# Substitutions in a minibinder against antibiotic biosynthesis monooxygenase

A lone arginine stands on a strand at a largely hydrophobic site of our target, antibiotic biosynthesis monooxygenase from an Actinomycetes bacterium. The binder is a helical, 94-residue miniprotein. Every structure and binding effect here is computed, not measured.

Target sequence: MIVISGRMRFDPAHRDHALAEIAPVVAATATEEGNVHYRYYADLEDPNVLLLFEEWRDDEALQAHFAQPYVLSFLEQLPTLGMVEASVHRYDVSTKSLMG

Starting binder: SELAEKLRRIKALLQRFVRAVDEAGPYLRRKIEEAIAMLERILDTGEFSREEKEKFLGALAEIAMMAAMSGSSDDEDEEELVRAFRELLRALQQ

Modelled complex:
């Protein structure tokens, strides 16, 4: 299993535009067979900070995601989103267990 | 031949950035080297199957995402890397 954890800060003037570009990617990604989880979350104290949490069955599923036309289109729009800070981490996870 | 010219242009862009990527970390460097190796094989054989195209596009998109998401807004080498990968992605879509 592959986990992707992202944190992004947006210029307040561009935040609504960024959300509009993100929404179709989230919707389309949810239809991919190899996607286990893909959602953006707003930071509780700063609405201009978004967190991205992704779960992919394996590396092949993640690579197929990057080849999708809507992902490639999003990457072309990325410079227009007003992103001023970003960090993204990849985790190679051997086991996922429900706690409880 | 038109496809081959686009692929050679993309290869040249990737080669230019592999030197600049030391500060971006060894994972990104390895992904760029893998993409270059894919291009070299495709150019040598003259074949670019649907499966190979999908793998190559995925590799480029991941490289562009990592470059765009690296955390230094003041690094001119990162800015050039991101700009070149955007050109690469646009070239693949045309």
């Amino acid at each position: 299993m592959i986990v992707i954890s992202g944190r992004m800060r947006f210029d307040p003037a561009h935040r609504d535009h960024a959300l509009a570009e993100i929404a179709p990617v989230v919707a389309a990604t949810a239809t991919e067979e190899g996607n286990v989880h893909y959602r953006y979350y707003a930071d509780l104290e700063d609405p201009n900070v978004l967190l991205l949490f992704e779960e992919w069955r394996d590396d092949e599923a993640l690579q197929a995601h990057f080849a999708q036309p809507y992902v490639l289109s999003f990457l072309e729009q990325l410079p227009t989103l007003g992103m001023v800070e970003a960090s993204v981490h990849r985790y190679d996870v051997s086991t996922k267990s429900l706690m409880g | 031949s038109e496809l081959a010219e686009k692929l050679r242009r993309i290869k040249a862009l990737l080669q230019r950035f592999v030197r600049a990527v030391d500060e971006a970390g060894p994972y990104l460097r390895r992904k760029i080297e893998e993409a270059i190796a894919m291009l070299e094989r495709i150019l040598d054989t003259g074949e670019f199957s649907r499966e190979e195209k999908e793998k190559f596009l995925g590799a480029l998109a991941e490289i562009a995402m990592m470059a765009a998401m690296s955390g230094s807004s003041d690094d001119e080498d990162e800015e050039e890397l991101v700009r070149a990968f955007r050109e690469l992605l646009r070239a693949l879509q045309q």

Initially, binder Y27 hydrogen-bonds to that arginine, target R90. The binder's third helix covers target F66, L75 and V88, and its fourth reaches target L72. Each variant is built on and compared with the working design, the best so far.

## K to Q at position 31

Q: What does glutamine here do to the interaction?

A: Nothing notable is predicted. K31, on the binder's second helix, only grazes target Q63, and glutamine finds no lasting partner. Lysine stays.

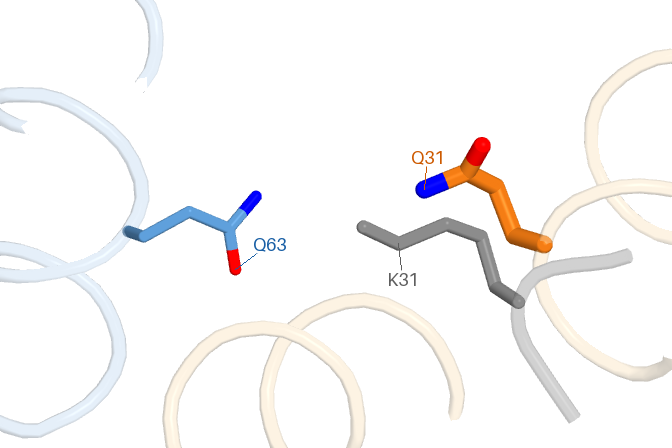
K to Q at position 31 near target Q63, with the old side chain gray, the new orange and target residues blue. In every panel, a dashed line is a polar contact in that particular model; some don't hold up in repeat predictions, and the text doesn't count them.

## L to H at position 57, G to E at 58, E to L at 62

Q: Does this variant bind less well than the working design?

A: Yes, far less well, by prediction. On the binder's third helix, L57 and G58 skim target A67 and its neighbors, while E62 rests against target F66. The variant cannot be placed reliably, and no single substitution can be blamed.

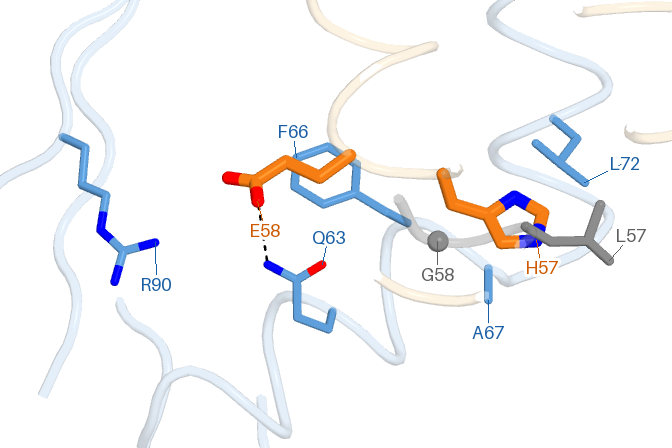
L to H at position 57 and G to E at 58, with target Q63, F66, A67 and L72.

## Y to H at position 27, E to F at 62, S to Y at 70

Q: Should we expect binding to be kept, gained or lost?

A: A large loss is expected, with no dependable binding arrangement. The substitutions replace the binder's partners for target R90 and F66, and add bulk where S70 brushes target A86. Any could contribute.

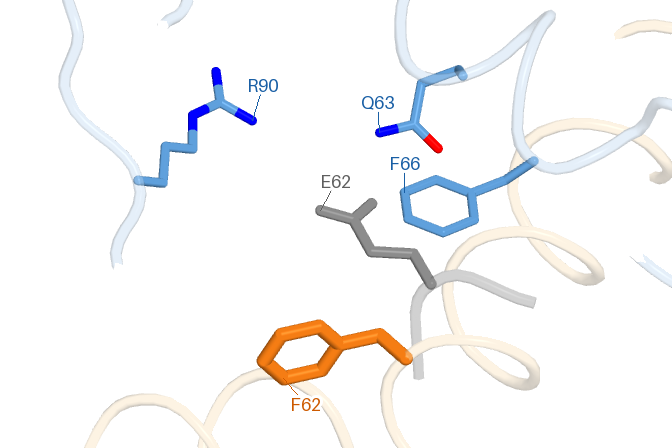
E to F at position 62, with target Q63, F66 and R90.

## Y to D at position 27

Q: Does aspartate here enhance binding?

A: No, it reduces predicted binding and leaves the docking uncertain. Tyrosine both lies against target R90 and hydrogen-bonds to it. Aspartate offers a complementary charge but probably lacks the reach and broad face.

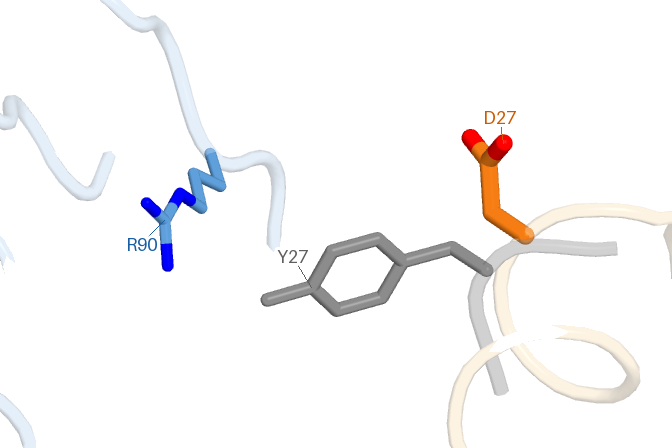
Y to D at position 27, with target R90.

## K to Y at position 31, G to L at 58, M to V at 65

Q: If the working design acquires these, which way does binding move?

A: Sharply downward, the model suggests, with no trustworthy placement. Binder M65 spans target F66 and L75, which valine may be too short to do. Leucine might also crowd position 58, but these effects are not separated.

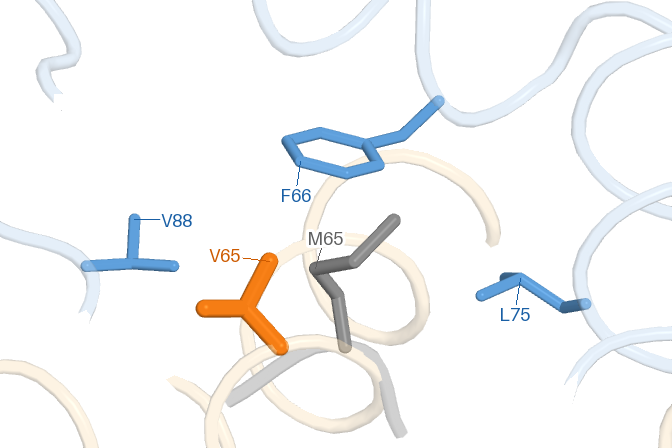
M to V at position 65, laid onto the earlier design's pose, with target F66, L75 and V88.

## A to L at position 59, E to D at 62, R to M at 90

Q: How would these change engagement with the target?

A: Predicted engagement weakens greatly, and the docking is unresolved. Binder A59 grazes target Q63, and binder R90 grazes target E76. Aspartate keeps the charge at 62 but shortens the side chain meeting target F66, one possible cause among several.

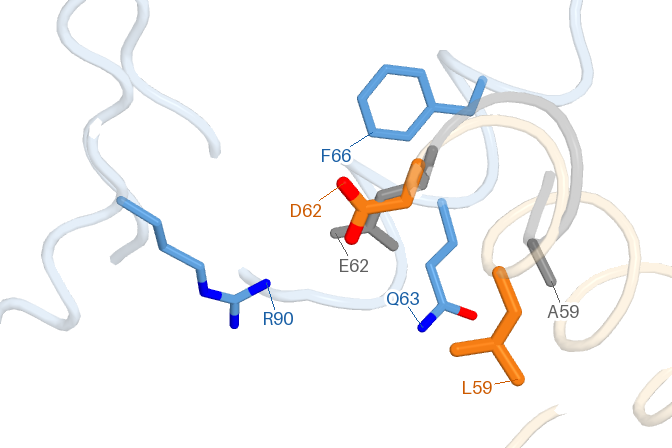
E to D at position 62 and A to L at 59, with target Q63, F66 and R90.

## G to N at position 58

Q: What does asparagine here do to the interaction?

A: It loosens the modelled interaction, leaving no credible placement. Binder G58 lies close to target Q63, F66 and A67. Having no side chain probably lets the helices approach, consistent with the earlier losses involving glutamate and leucine here.

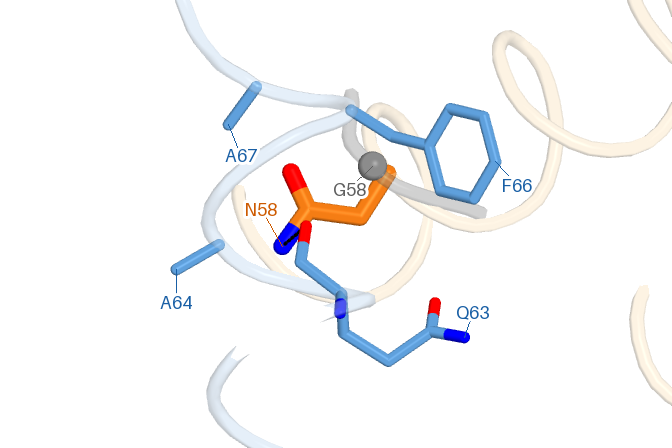
G to N at position 58, with target Q63, A64, F66 and A67.

## M to V at position 69, E to Q at 78

Q: Does this variant bind less well?

A: No, it is predicted to bind better, and becomes the working design. Binder M69 reaches target M8, M83, A86 and V88; valine keeps only A86, while binder M66 gains target V88. The smaller residue may let the helix settle differently. Position 78 has no lasting contact either way, but could share the credit.

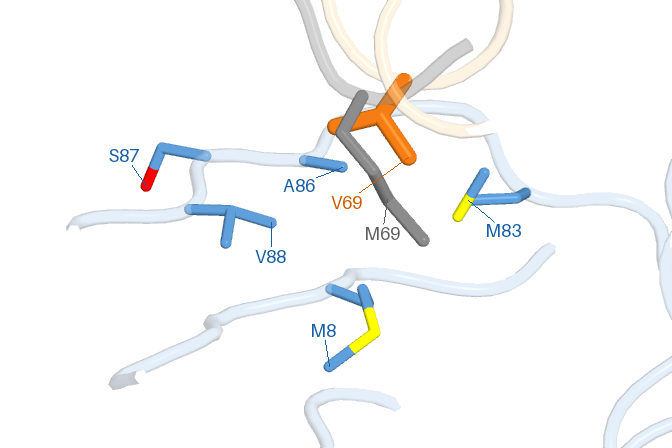
M to V at position 69, with target M8, M83, A86 and V88.

## Y to L at position 27, G to A at 58, E to R at 62

Q: Is binding likely to be kept, gained or lost?

A: Much is predicted to be lost, along with any reliable docking. Leucine cannot hydrogen-bond to target R90, alanine adds a methyl near target A67, and arginine reverses the charge beside target F66. Their shares are unknown.

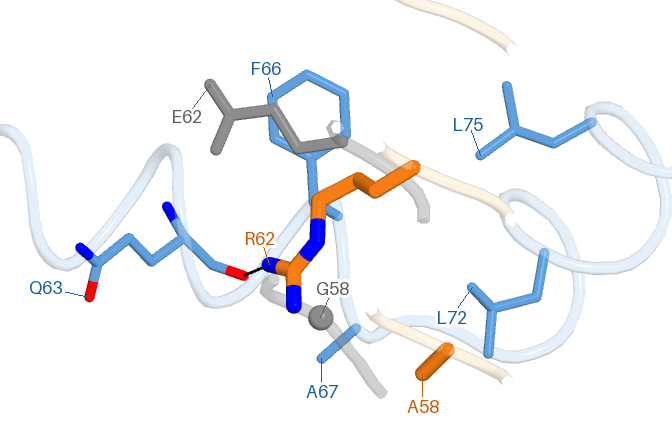
E to R at position 62 and G to A at 58, with target Q63, F66 and A67.

## V to P at position 69

Q: Does proline here enhance binding?

A: No, computed binding falls. Valine sits against target A86, whereas proline only brushes M83, E85 and A86, and binder M66 loses target V88. Proline lacks a backbone amide hydrogen and may distort the helix.

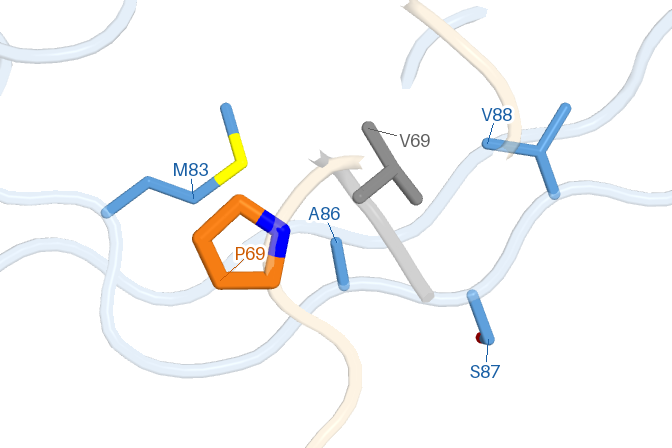
V to P at position 69, with target M83, A86 and V88.

## F to I at position 48

Q: With isoleucine here, which way would binding move?

A: Probably nowhere, the model says. Neither residue in this binder loop holds contact with the target. Phenylalanine stays.

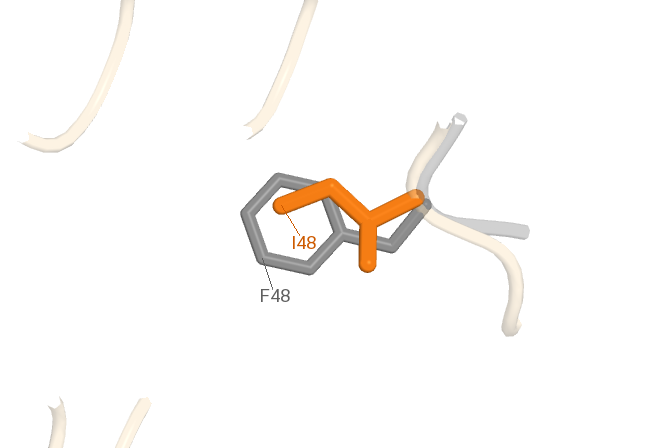
F to I at position 48, the old binder laid onto the new pose, with no target residue close enough to draw.

## V to F at position 69, R to N at 86

Q: How would this pair change engagement?

A: Predicted engagement is about unchanged. Phenylalanine reaches target M83, A86 and V88, but binder M66 loses V88, perhaps an even trade. Binder residue 86 meets target E76 in both forms. Neither substitution is kept.

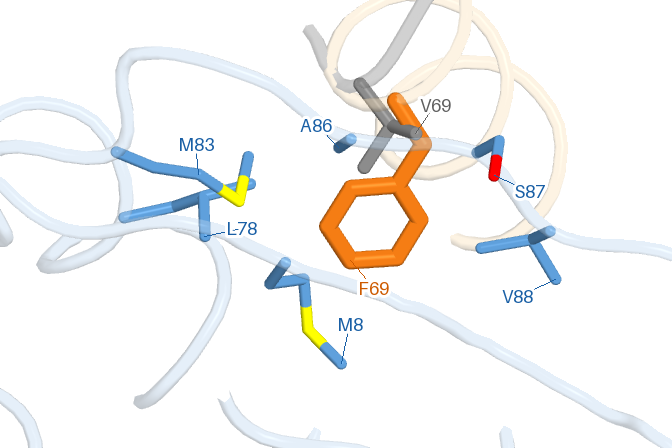
V to F at position 69, with target M83, A86 and V88.

## L to V at position 89

Q: What does valine here do to the interaction?

A: The modelled interaction holds. Leucine on the binder's fourth helix leans on target L72, which the shorter valine only skims, so a snug fit seems optional. Leucine stays.

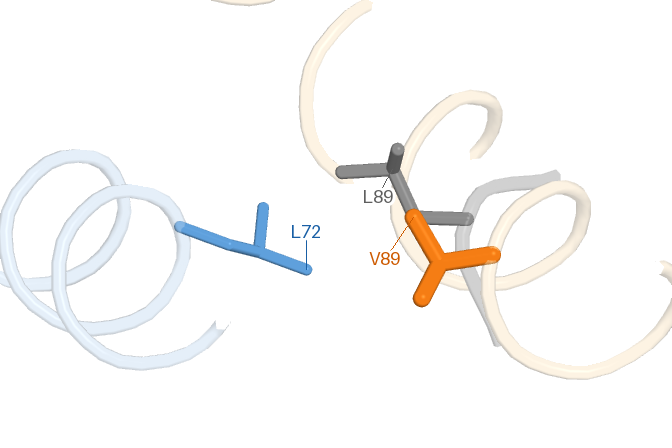
L to V at position 89, the old binder laid onto the new pose, with target L72.

## E to T at position 54, K to R at 55, L to V at 57

Q: Does this variant bind less well?

A: No, better binding is predicted, and all three are carried forward. Binder V57 fits against target A67, where leucine by now has no lasting contact. Position 54 still grazes A67, and 55 stays clear. Compact valine plausibly suits this spot, though it is not tested alone.

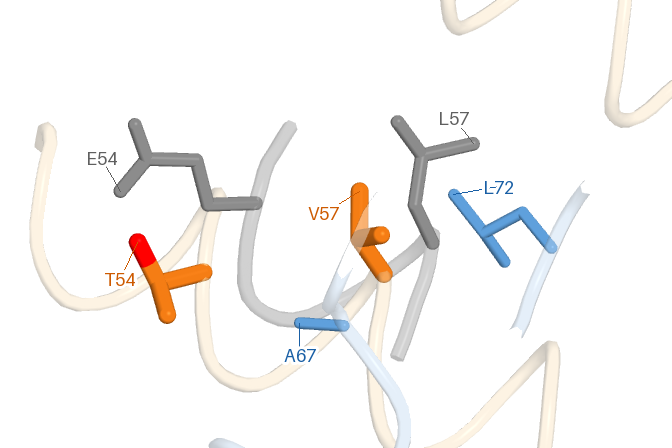
L to V at position 57 and E to T at 54, with target A67 and L72.

## V to M at position 82

Q: Should methionine here keep, gain or lose binding?

A: A gain is expected, and the working design takes it. Both residues contact target L75 from the fourth helix, but the longer, flexible methionine may fit better. Binder V57 also gains target L72, while binder M65 loses target F74.

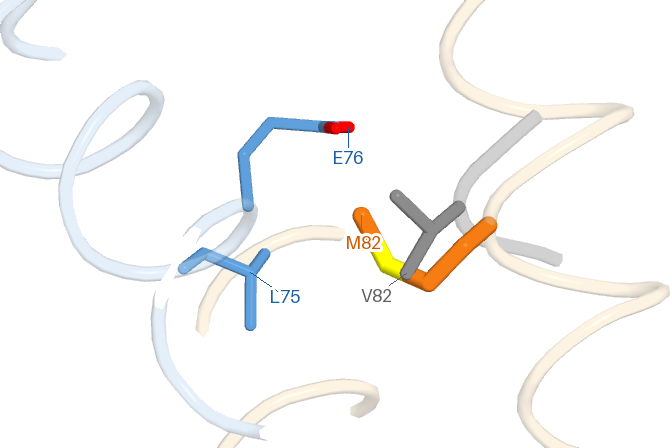
V to M at position 82, with target L75 and E76.

## A to F at position 64, L to I at 88

Q: Does this pair enhance binding?

A: No, predicted binding drops steeply. Binder residue 64 still meets target L75, and 88 stays off the interface. Binder E62 gains a hydrogen bond to target Q63 and binder M82 reaches target E76, but binder M66 loses target V88 and binder F85 loses target L75. The new ring may wedge the surfaces apart, although isoleucine could contribute.

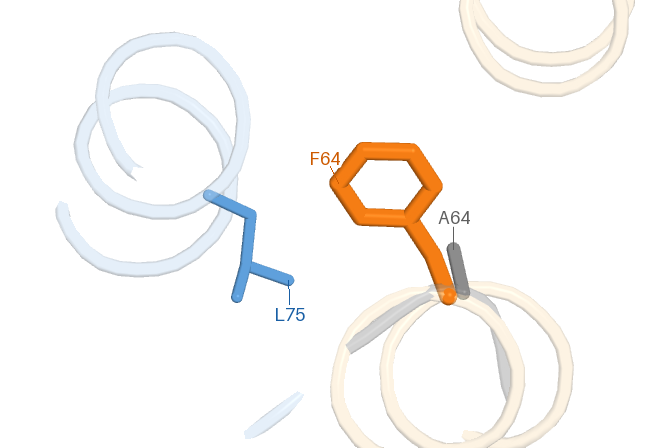
A to F at position 64, with target L75.

## E to K at position 34

Q: With lysine here, which way would binding move?

A: It stays flat in the prediction. Neither side chain engages the target from this spot on the binder's second helix. Glutamate stays.

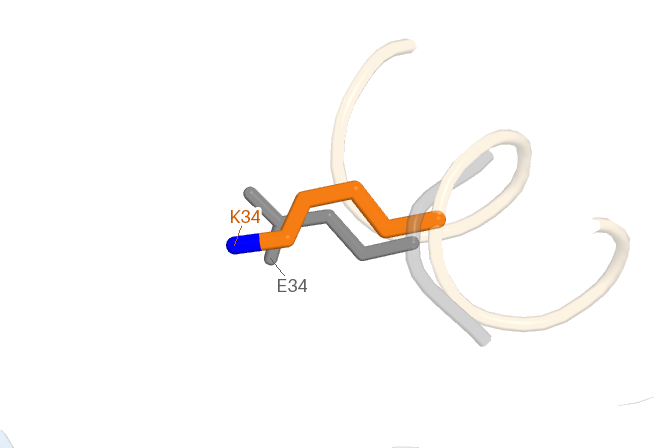
E to K at position 34, with no target residue close enough to draw.

## E to R at position 2

Q: How would arginine here change engagement?

A: Computed engagement barely changes. This loop at the binder's beginning makes no lasting target contact with either charge. Glutamate stays.

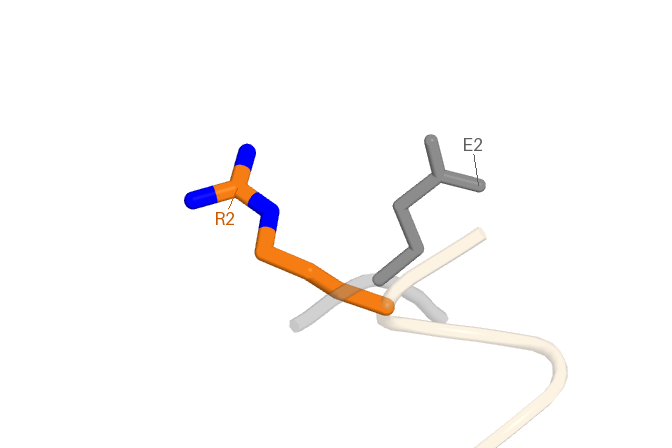
E to R at position 2, with no target residue close enough to draw.

## M to F at position 65, A to V at 68, A to V at 84

Q: What do these do to the interaction?

A: They loosen it greatly, by prediction. Binder F65 adds target F66, L78 and V88 to methionine's contact with L75. Binder V68 presses on target L78, binder V69 gains target M83, and position 84 stays clear. Yet binder A64 and F85 lose target L75, and binder M66 loses target V88. The added bulk probably displaces neighbors that already fit.

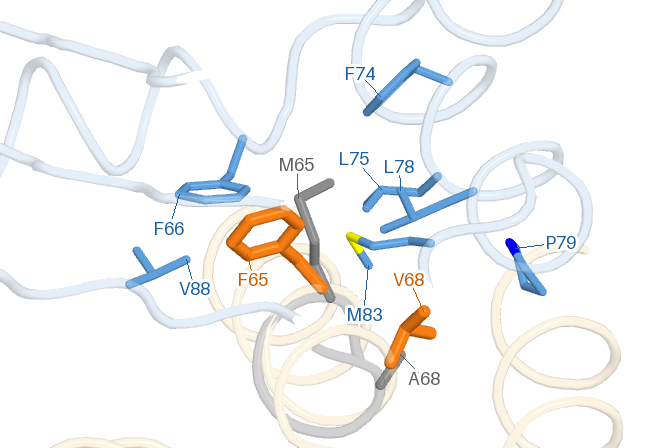
M to F at position 65 and A to V at 68, with target F66, L75, L78 and V88.

## What this target wants

The best design combines T54, R55, V57, V69, Q78 and M82. It is predicted to bind far better than the start, with a confidently modelled interface.

Final binder: SELAEKLRRIKALLQRFVRAVDEAGPYLRRKIEEAIAMLERILDTGEFSREEKTRFVGALAEIAMMAAVSGSSDDEDQEELMRAFRELLRALQQ

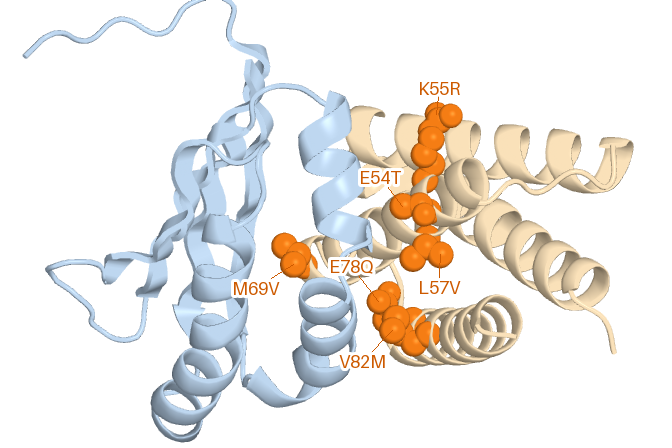
The final complex, target pale blue and binder pale orange, with side chains that differ from the start as orange spheres.

The predictions favor a close-fitting hydrophobic face. Binder A64, M65, M82 and F85 surround target L75, binder V57, F85 and L89 meet target L72, and binder A61 and E62 cover target F66. Binder M66 and V69 contact target V88 and A86, respectively. Among polar contacts, binder Y27 hydrogen-bonds to target R90, and binder R86 forms a salt bridge with target E76, though a variant lacking that arginine fares comparably.

They favor tyrosine at 27, glycine at 58, methionine at 82 and, less certainly, valine at 57 and 69. They disfavor proline at 69 and, judging only from combined substitutions, replacing E62 or putting aromatic rings at 64 or 65. Here, added contacts can come at the cost of a neighbor's fit.